The target is an HNH/Endo VII superfamily nuclease toxin domain-containing protein from Jiangella anatolica, possibly just one domain of it. Its site combines a helical patch (Arg16, Ser17, Phe20), strand residues including Val38, Arg52 and Tyr54, and loops carrying Pro40, Val48 and Gly51.

Target sequence: MCGTPAPNLTPEGAGRSGAFNQAKRDSGVPTSMSPSRVLPNVNKRDKVQPGRRYEWDLPSAGGGTRTVVIRDDSKGHFWGPGNSQNRGPHFNTQDGGHYDY

The binder is an antibody Fv, numbered sequentially along each chain.

Starting design: VH: QVQLVQSGAEVRKPGASVKVSCKASGDTFTDYIISWVRQAPGQGLEWMGGIDVSINVINYAQAFQGRVTITANESTSTAYMELSSLRSEDTAIYYCARSESYDTGLDYWGAGTLVTVSS VL: DIQMTQSPSTLSASIGDRVTITCRASEGIYDYLAWYQQKPGKAPKLLIYKSPGLQSGAPSRFSGSGSGTDFTLTISSLQPDDFATYYCQQYYPLPWTFGGGTKLEIK

This is the structural model for those sequences.
Amino acid sequence: MCGTPAPNLTPEGAGRSGAFNQAKRDSGVPTSMSPSRVLPNVNKRDKVQPGRRYEWDLPSAGGGTRTVVIRDDSKGHFWGPGNSQNRGPHFNTQDGGHYDY
Amino acid sequence: QVQLVQSGAEVRKPGASVKVSCKASGDTFTDYIISWVRQAPGQGLEWMGGIDVSINVINYAQAFQGRVTITANESTSTAYMELSSLRSEDTAIYYCARSESYDTGLDYWGAGTLVTVSS
Amino acid sequence: DIQMTQSPSTLSASIGDRVTITCRASEGIYDYLAWYQQKPGKAPKLLIYKSPGLQSGAPSRFSGSGSGTDFTLTISSLQPDDFATYYCQQYYPLPWTFGGGTKLEIK
């Protein structure tokens, strides 16, 4: 539980819409493209979290498909009063990007 | 202070389409998740689908697959539900309802729009 | 799709009675369960969210309990205003689904 929280990648003043669109751009998803699926937000330990998981099936350069994932952690994370890792609502990308909203 | 004002009653013939509107009077429409829920006479409630307005993410119940279209217009703070290929079984009151997130219930409801489908 | 089985379908009770309505999900939904009250000619009204959260403005005689698959709505002392139809609703996986309703009638 040590260290600096991940940087916020949301453009200044962009709000929830701008956070989502930036997460899409950074993940190679066209901002006008609707998700292929909207799923429950389940963490790596199969625990249900507030929010949703959005998935897109995109063409792969080699001819198949690839799945891009953006998670909505709609209640953020709370580790206790004063914890430096506490974080408000945000989107996450597969590469670990965080987009506060 | 949130109000959802729905369009008036509609009468249609089988095979037609109907589009119902849901206008929000609050200043935070883009923060809403708008659901459409219908209730046939004497029956229970049925979720048709919904839209997360700020990120334009739309979900439909499988039962309405291919027949329902849900949209929103942010500049008029209005959500729409269009149901096509109407059948007599689609006669129902159609409600719009709002939640703040996928983790909260539907806390504000419109008054409903009666859609009657008859020959 | 998650099926929500609500029982009883009709319940007769007297003012002052303690009333319990049950709702069972066909699969686990954690605590993502809401309860609504509906009176004839009116839209549903949210009473309980994310069981057992009491909605702001709902009377404190209403309480929700349960998690996983088995949920209850309890009215501790029935009042005249409580005669209505009650629906449970799961909102964990899509599509969201409602129970069949419980009509609460005066005895």
């Amino acid at each position: 539980m040590c260290g600096t929280p991940a940087p916020n990648l949301t453009p200044e003043g962009a709000g929830r819409s701008g956070a989502f669109n930036q997460a899409k751009r950074d993940s190679g998803v066209p901002t006008s493209m609707s998700p292929s699926r909207v799923l429950p937000n389940v963490n790596k330990r199969d625990k249900v979290q507030p929010g949703r998981r959005y998935e897109w099936d995109l063409p792969s350069a080699g001819g198949g498909t690839r799945t891009v994932v953006i998670r909505d952690d709609s209640k953020g994370h709370f580790w206790g009063p004063g914890n430096s890792q506490n974080r408000g609502p945000h989107f996450n990308t597969q590469d670990g990007g965080h987009y506060d909203y | 202070q949130v109000q959802l004002v729905q369009s008036g009653a509609e009468v249609r013939k089988p095979g037609a389409s109907v589009k119902v509107s849901c206008k929000a009077s609050g200043d935070t429409f883009t923060d809403y998740i708008i659901s459409w829920v219908r209730q046939a006479p004497g029956q229970g409630l049925e979720w048709m689908g919904g839209i997360d307005v700020s990120i334009n993410v739309i979900n439909y119940a499988q039962a309405f697959q291919g027949r329902v279209t849900i949209t929103a217009n942010e500049s008029t703070s209005t959500a729409y539900m269009e149901l096509s290929s109407l059948r007599s079984e689609d006669t129902a009151i159609y409600y719009c309802a709002r939640s703040e997130s996928y983790d909260t219930g539907l806390d504000y409801w419109g008054a409903g729009t009666l859609v009657t489908v008859s020959s | 799709d998650i099926q929500m089985t609500q029982s009883p379908s009709t319940l007769s009770a007297s003012i002052g009675d303690r009333v319990t309505i049950t709702c069972r999900a066909s699969e686990g939904i954690y605590d993502y369960l809401a309860w609504y009250q509906q009176k004839p000619g009116k839209a549903p009204k949210l009473l309980i969210y994310k069981s057992p959260g009491l909605q702001s403005g709902a009377p404190s005689r209403f309480s929700g309990s349960g998690s996983g698959t088995d949920f209850t709505l309890t009215i501790s002392s029935l009042q005249p205003d409580d005669f209505a139809t009650y629906y449970c609703q799961q909102y964990y996986p899509l599509p969201w689904t409602f129970g069949g309703g419980t009509k609460l009638e005066i005895k």

All structures and outcomes here come from computation, and none from experiment. Each mutant is compared with the parent sequence, the best design up to that point.

## Mutant 1: three loops

What happens when heavy-chain asparagine 59 goes to phenylalanine, heavy-chain aspartate 103 to methionine and light-chain tyrosine 92 to isoleucine?

Result: Predicted affinity falls. Phe59 still touches target Val38, but Met103 gives up target Pro50 and Gly51, and Ile92 retains only target Pro40. Both light-chain backbone hydrogen bonds to target Arg52 disappear, perhaps outweighing that arginine's new contacts with heavy-chain Ile33 and Asp52.

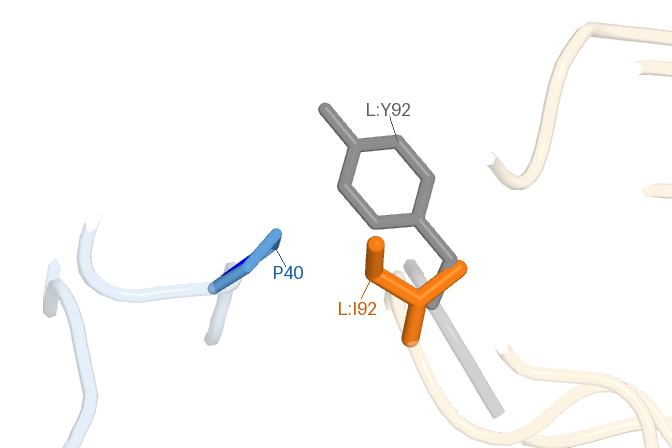
Light-chain tyrosine 92 to isoleucine near target Pro40, with the old binder overlaid on the new pose (old side chain gray, new orange, target blue). Throughout, dashed lines are the polar contacts of just the one model drawn; some don't hold up in repeat predictions, and the text doesn't count them.

## Mutant 2: heavy-chain 103

How does heavy-chain aspartate 103 to proline fare in CDR-H3?

Result: The mutant underperforms badly in silico, with no reliable binding pose. Asp103 lies against target Pro50 and hydrogen-bonds to the target Gly51 backbone. Proline cannot supply that side-chain bond, and its ring may distort the loop.

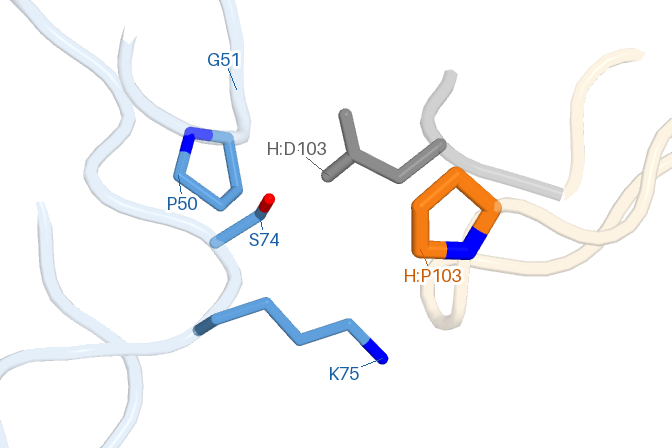
Heavy-chain aspartate 103 to proline, overlaid on the earlier pose near target Pro50 and Gly51.

## Mutant 3: light-chain 92

What does light-chain tyrosine 92 to serine do in CDR-L3?

Result: Predicted affinity rises sharply, and this becomes the parent sequence. Serine gives up the ring's packing against target Pro40 and Val48 but keeps the backbone hydrogen bond to target Arg52. Light-chain Tyr30 now reaches target Pro40, suggesting that the bulky ring was in its way.

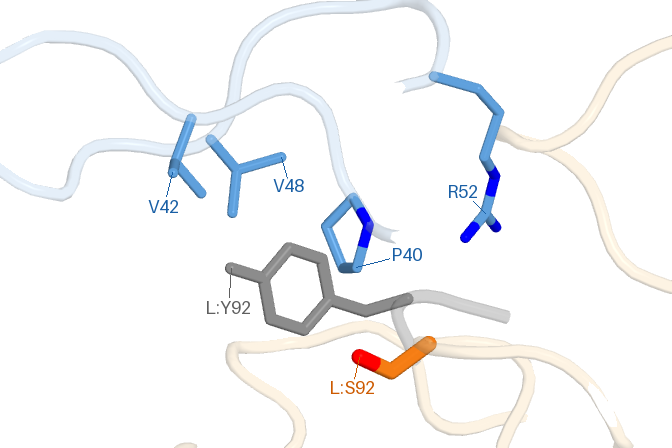
Light-chain tyrosine 92 to serine, with target Pro40, Val42, Val48 and Arg52.

## Mutant 4: heavy-chain 55

What follows from heavy-chain isoleucine 55 to glutamine in CDR-H2?

Result: The modelled interaction gets much weaker, and the pose becomes uncertain. Ile55 nestles against target Arg16, Phe20 and Tyr54. A polar amide is probably a poor substitute beside those two aromatic rings.

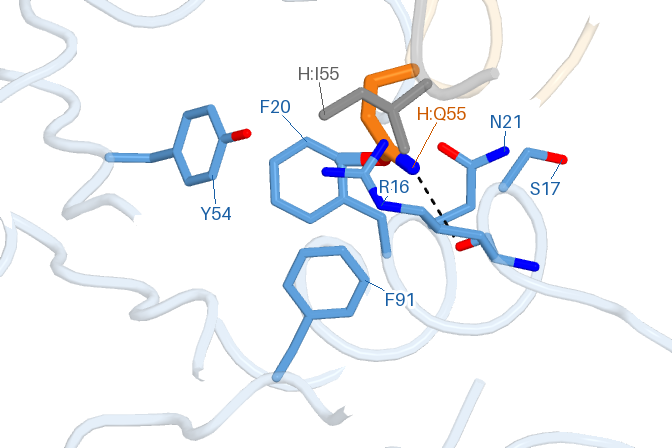
Heavy-chain isoleucine 55 to glutamine, with target Arg16, Phe20 and Tyr54.

## Mutant 5: heavy-chain 52

Does heavy-chain aspartate 52 to glutamate make a difference?

Result: Predicted affinity is higher, and the replacement joins the parent sequence. One carbon longer, glutamate keeps the salt bridge to target Arg16 and adds a hydrogen bond to target Tyr54. Heavy-chain Val57 packs against that tyrosine, and the heavy-chain Ile58 backbone bonds to target Ser34. These gains apparently outweigh sitting near the like-charged target Asp72.

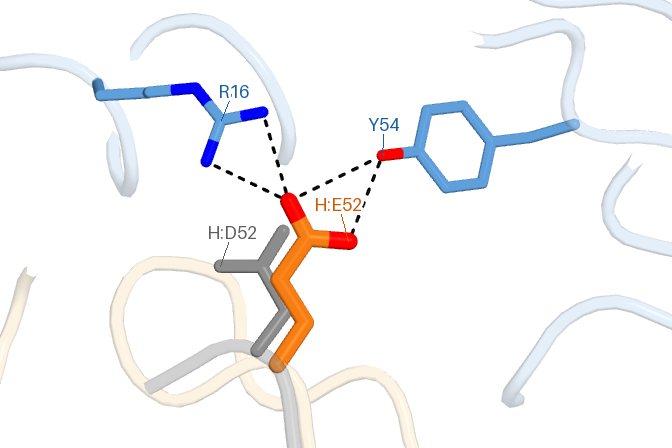
Heavy-chain aspartate 52 to glutamate, with target Arg16 and Tyr54.

## Mutant 6: three hydroxyl-bearing residues

What about heavy-chain tyrosine 102 to phenylalanine, with light-chain tyrosine 32 to valine and serine 92 to alanine?

Result: Predicted affinity is about the same, so the parent sequence stays. Phe102 keeps target Arg52 but loses Val38, while Val32 keeps target Val48 but loses Pro40. Ala92 trades its bond to target Arg52 for packing on Pro40. Hydrogen bonds to target Ser34 and Asp46 also go, and the contacts leave it unclear why so little changes overall.

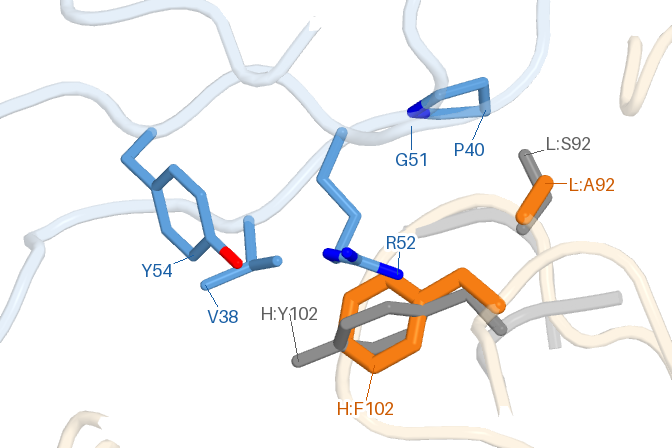
Heavy-chain tyrosine 102 to phenylalanine and light-chain serine 92 to alanine, with target Val38, Pro40 and Arg52.

## Mutant 7: heavy-chain 102

How does heavy-chain tyrosine 102 to tryptophan compare?

Result: The mutant ties with the parent sequence in silico and is not kept. Tryptophan covers target Val38 and Arg52 just as tyrosine does. The larger ring seems to fit without finding a new partner.

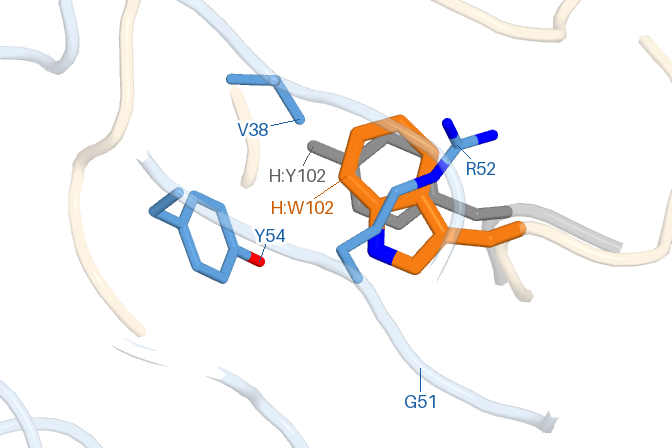
Heavy-chain tyrosine 102 to tryptophan, with target Val38 and Arg52.

## Mutant 8: CDR-H2 and CDR-L3

What comes of heavy-chain isoleucine 55 to valine, plus light-chain serine 92 to tyrosine and leucine 94 to arginine?

Result: Predicted affinity falls steeply. Val55 no longer reaches target Tyr54, and Arg94 only grazes target Val38, losing leucine's backbone hydrogen bond there. Tyr92 takes target Pro40 back from light-chain Tyr30, and both light-chain backbone bonds to target Arg52 vanish. Any of the three replacements could contribute.

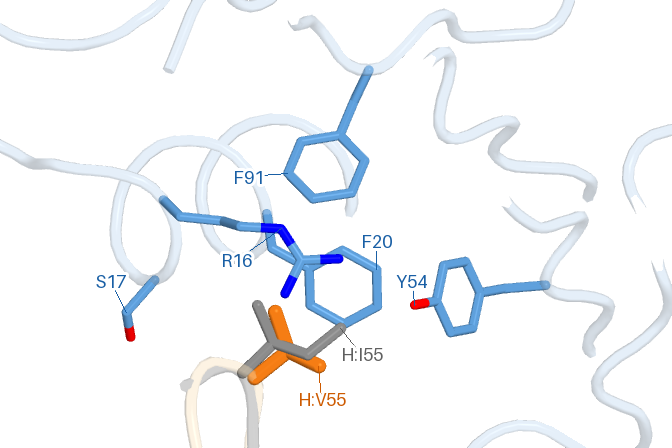
Heavy-chain isoleucine 55 to valine, with target Arg16, Phe20 and Tyr54.

## Mutant 9: CDR-H2 and CDR-H3

What if heavy-chain glutamate 52 goes to aspartate, serine 54 to arginine and tyrosine 102 to threonine?

Result: Predicted affinity is far lower, and no dependable pose emerges. Heavy-chain Ser54 hydrogen-bonds to target Arg16, so an arginine here may be repelled. Aspartate also shortens the reach toward target Tyr54, and threonine removes the ring beside target Arg52. Their effects cannot be separated.

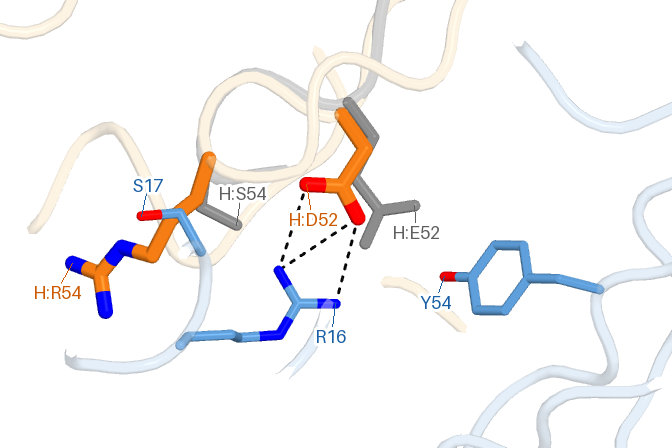
Heavy-chain serine 54 to arginine and glutamate 52 to aspartate, with target Arg16, Ser17 and Tyr54.

## Mutant 10: light-chain 53

Does light-chain glycine 53 to isoleucine matter in CDR-L2?

Result: The modelled interaction is essentially unchanged, and glycine stays. Neither residue makes lasting contact with the target. A new backbone hydrogen bond from heavy-chain Tyr102 to target Arg52 brings no clear benefit.

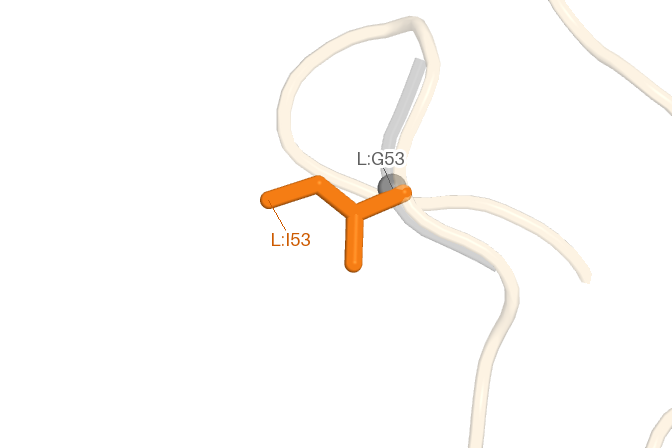
Light-chain glycine 53 to isoleucine, with no target residue close enough to draw.

## Mutant 11: heavy-chain 102 again

What does heavy-chain tyrosine 102 to glutamate do beside target Arg52?

Result: The mutant underperforms in silico. Glutamate forms no salt bridge with the arginine and instead bonds to the target Gly51 backbone. Packing on target Val38 and Arg52 is lost, as are the backbone bonds from light-chain Tyr91 and Ser92. An aromatic face seems to suit this spot better than an opposite charge.

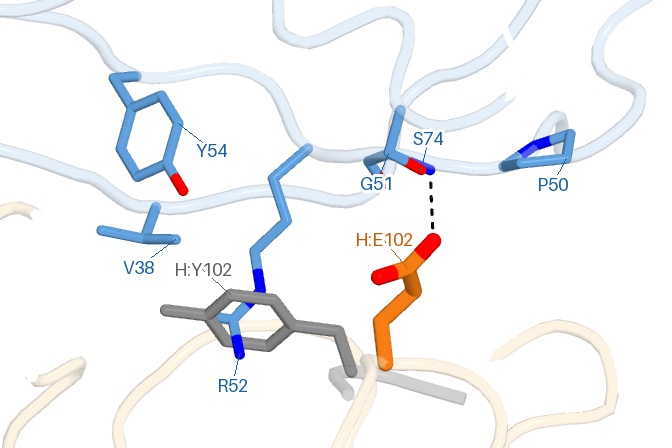
Heavy-chain tyrosine 102 to glutamate, with target Val38, Gly51 and Arg52.

## Mutant 12: heavy-chain 55 again

How does heavy-chain isoleucine 55 to glutamine fare now that Glu52 is nearby?

Result: Once more, the modelled interaction gets far weaker. This time there is a pose, in which glutamine touches target Arg16 and Phe20 but misses Tyr54. Valine misses it too, suggesting that isoleucine's shape matters along with its hydrophobicity.

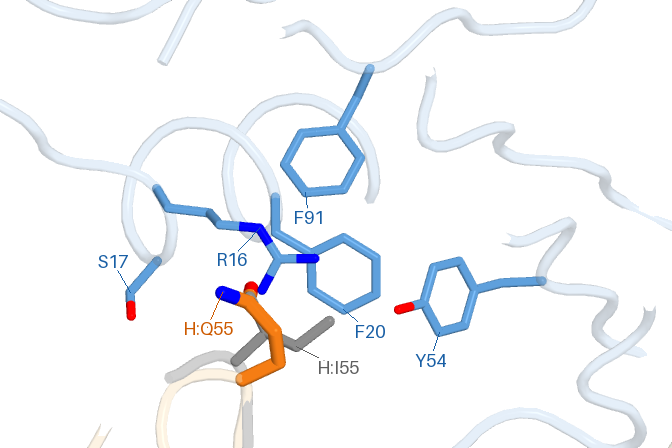
Heavy-chain isoleucine 55 to glutamine, with target Arg16, Phe20 and Tyr54.

## Mutant 13: three smaller side chains

What happens with heavy-chain asparagine 59 to glycine, alongside light-chain tyrosine 32 to leucine and tyrosine 91 to histidine?

Result: The mutant outperforms the parent sequence in silico, and all three replacements carry forward. Gly59 gives up only faint contact with target Pro35 and Val38. Leu32 still covers target Pro40 and Val48, and His91 preserves the backbone bond to target Arg52. Light-chain Tyr30 loses its hydrogen bond to target Asp46. The contacts do not explain the gain, and no single replacement can take credit.

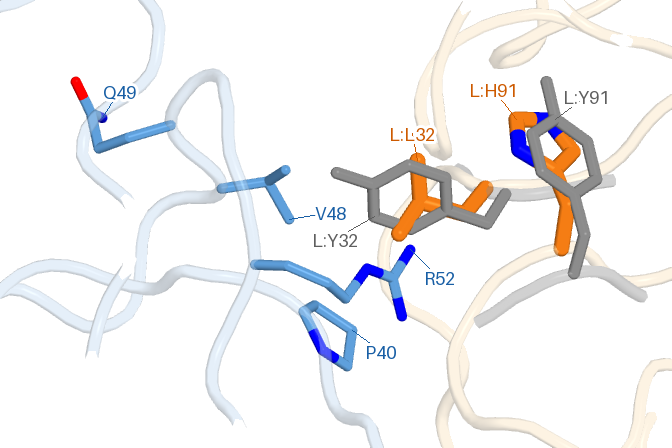
Light-chain tyrosine 32 to leucine and tyrosine 91 to histidine, with target Pro40, Val48 and Arg52.

## Mutant 14: light-chain 31

What is the effect of light-chain aspartate 31 to glutamate in CDR-L1?

Result: Predicted affinity holds level, so aspartate remains. The longer side chain firms up a glancing contact with target Val48, and light-chain Tyr30 regains its bond to target Asp46. Neither seems to count for much.

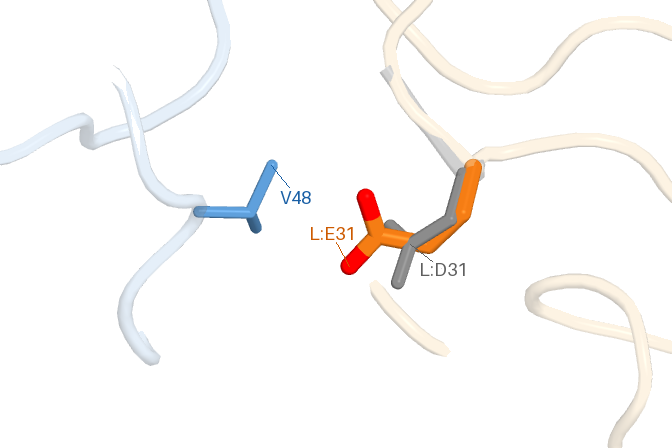
Light-chain aspartate 31 to glutamate, with target Val48.

## Mutant 15: three hydrophobic residues

How does heavy-chain isoleucine 55 to valine do with light-chain proline 93 to tryptophan and leucine 94 to valine?

Result: Predicted affinity is lower. Val94 preserves both the packing and the backbone bond with target Val38, and Trp93 settles against target Leu39, which proline only brushes. Val55 again falls short of target Tyr54. That is a plausible cause, though losing the proline could also reshape CDR-L3.

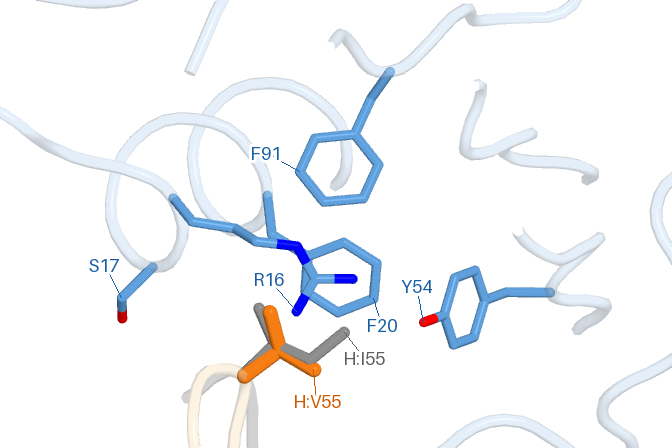
Heavy-chain isoleucine 55 to valine, with target Arg16, Phe20 and Tyr54.

## Mutant 16: CDR-H2 and CDR-L1

What follows from heavy-chain glutamate 52 to aspartate and isoleucine 58 to alanine, with light-chain tyrosine 30 to histidine?

Result: The modelled interaction gets weaker. Asp52 keeps the salt bridge to target Arg16, but both it and heavy-chain Val57 lose target Tyr54, undoing gains seen in mutant 5. Ala58 drops a marginal contact with target Ser34, and His30 bonds to target Asp46 but leaves Pro40. The shorter acid probably accounts for part of the decline.

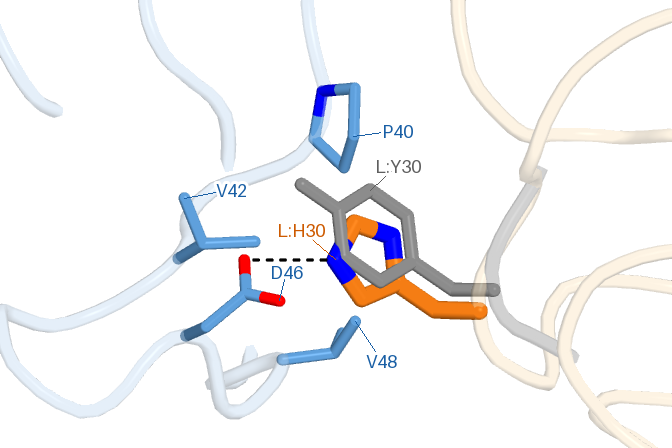
Light-chain tyrosine 30 to histidine, with target Pro40, Val42, Asp46 and Val48.

## Mutant 17: heavy-chain 54

Does heavy-chain serine 54 to threonine change anything?

Result: Predicted affinity hardly moves, and serine is retained. Threonine loses the hydrogen bond to target Arg16 and only skims that residue and target Ser17. A new salt bridge from heavy-chain Asp31 to the same arginine may compensate.

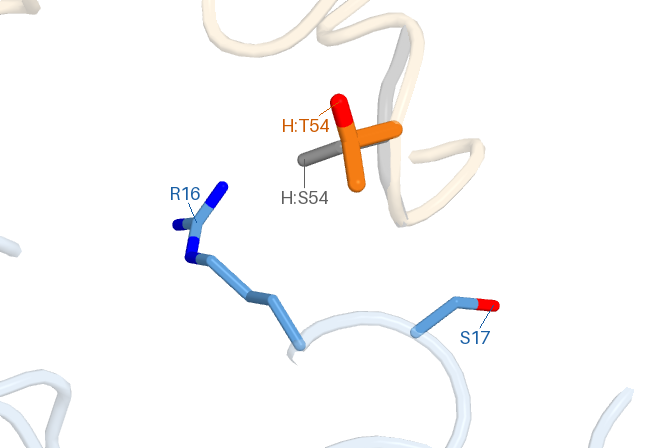
Heavy-chain serine 54 to threonine, with target Arg16 and Ser17.

## Mutant 18: heavy-chain 103 again

What about heavy-chain aspartate 103 to asparagine?

Result: The mutant matches the parent sequence in silico and is not adopted. Asp103 now only brushes the target loop from Val48 to Gly51. Asparagine bonds to the target Gln49 backbone, while light-chain His91 loses its bond to target Arg52. The charge appears dispensable, so proline's earlier cost may lie in loop shape.

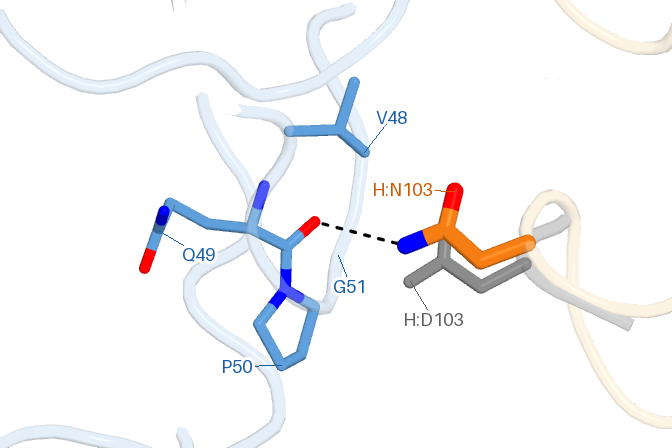
Heavy-chain aspartate 103 to asparagine, with target Val48, Gln49, Pro50 and Gly51.

## What this target wants

The best design is mutant 13, which carries heavy-chain Glu52 and Gly59 with light-chain Leu32, His91 and Ser92. Its predicted affinity is far higher than the starting design's, and its modelled interface is confident.

Final design: VH: QVQLVQSGAEVRKPGASVKVSCKASGDTFTDYIISWVRQAPGQGLEWMGGIEVSINVIGYAQAFQGRVTITANESTSTAYMELSSLRSEDTAIYYCARSESYDTGLDYWGAGTLVTVSS VL: DIQMTQSPSTLSASIGDRVTITCRASEGIYDLLAWYQQKPGKAPKLLIYKSPGLQSGAPSRFSGSGSGTDFTLTISSLQPDDFATYYCQQHSPLPWTFGGGTKLEIK

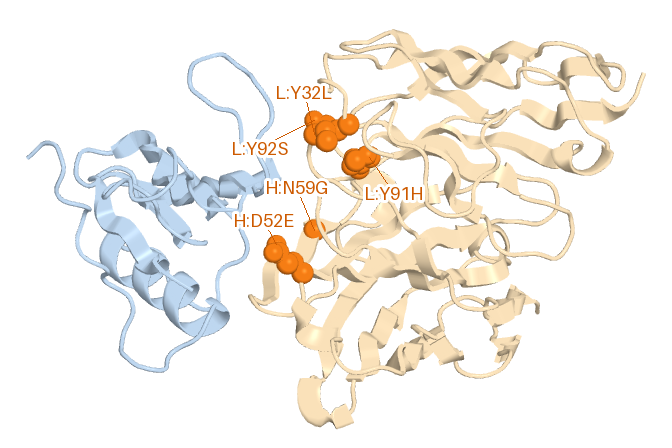
The final complex, with the target pale blue, the binder pale orange and side chains that differ from the start as orange spheres.

On the heavy chain, the predictions favor glutamate at 52, long enough to reach both target Arg16 and Tyr54, and a small hydroxyl-bearing residue at 54. Isoleucine at 55 and valine at 57 cover target Phe20 and Tyr54. Position 102 suits an aromatic ring against target Val38 and Arg52, and 103 accepts aspartate or asparagine.

On the light chain, they favor a small residue at 92, leaving Tyr30 room to join Leu32 over target Pro40 and Val48. The backbones of 91 and 92 bond to target Arg52, while a hydrophobic residue at 94 packs against target Val38 and pairs with its backbone.

The predictions argue against glutamine at heavy-chain 55, glutamate at 102 and proline at 103, and against tyrosine at light-chain 92. Valine at heavy-chain 55 and arginine at heavy-chain 54 or light-chain 94 also look best avoided, though these appear only alongside other replacements.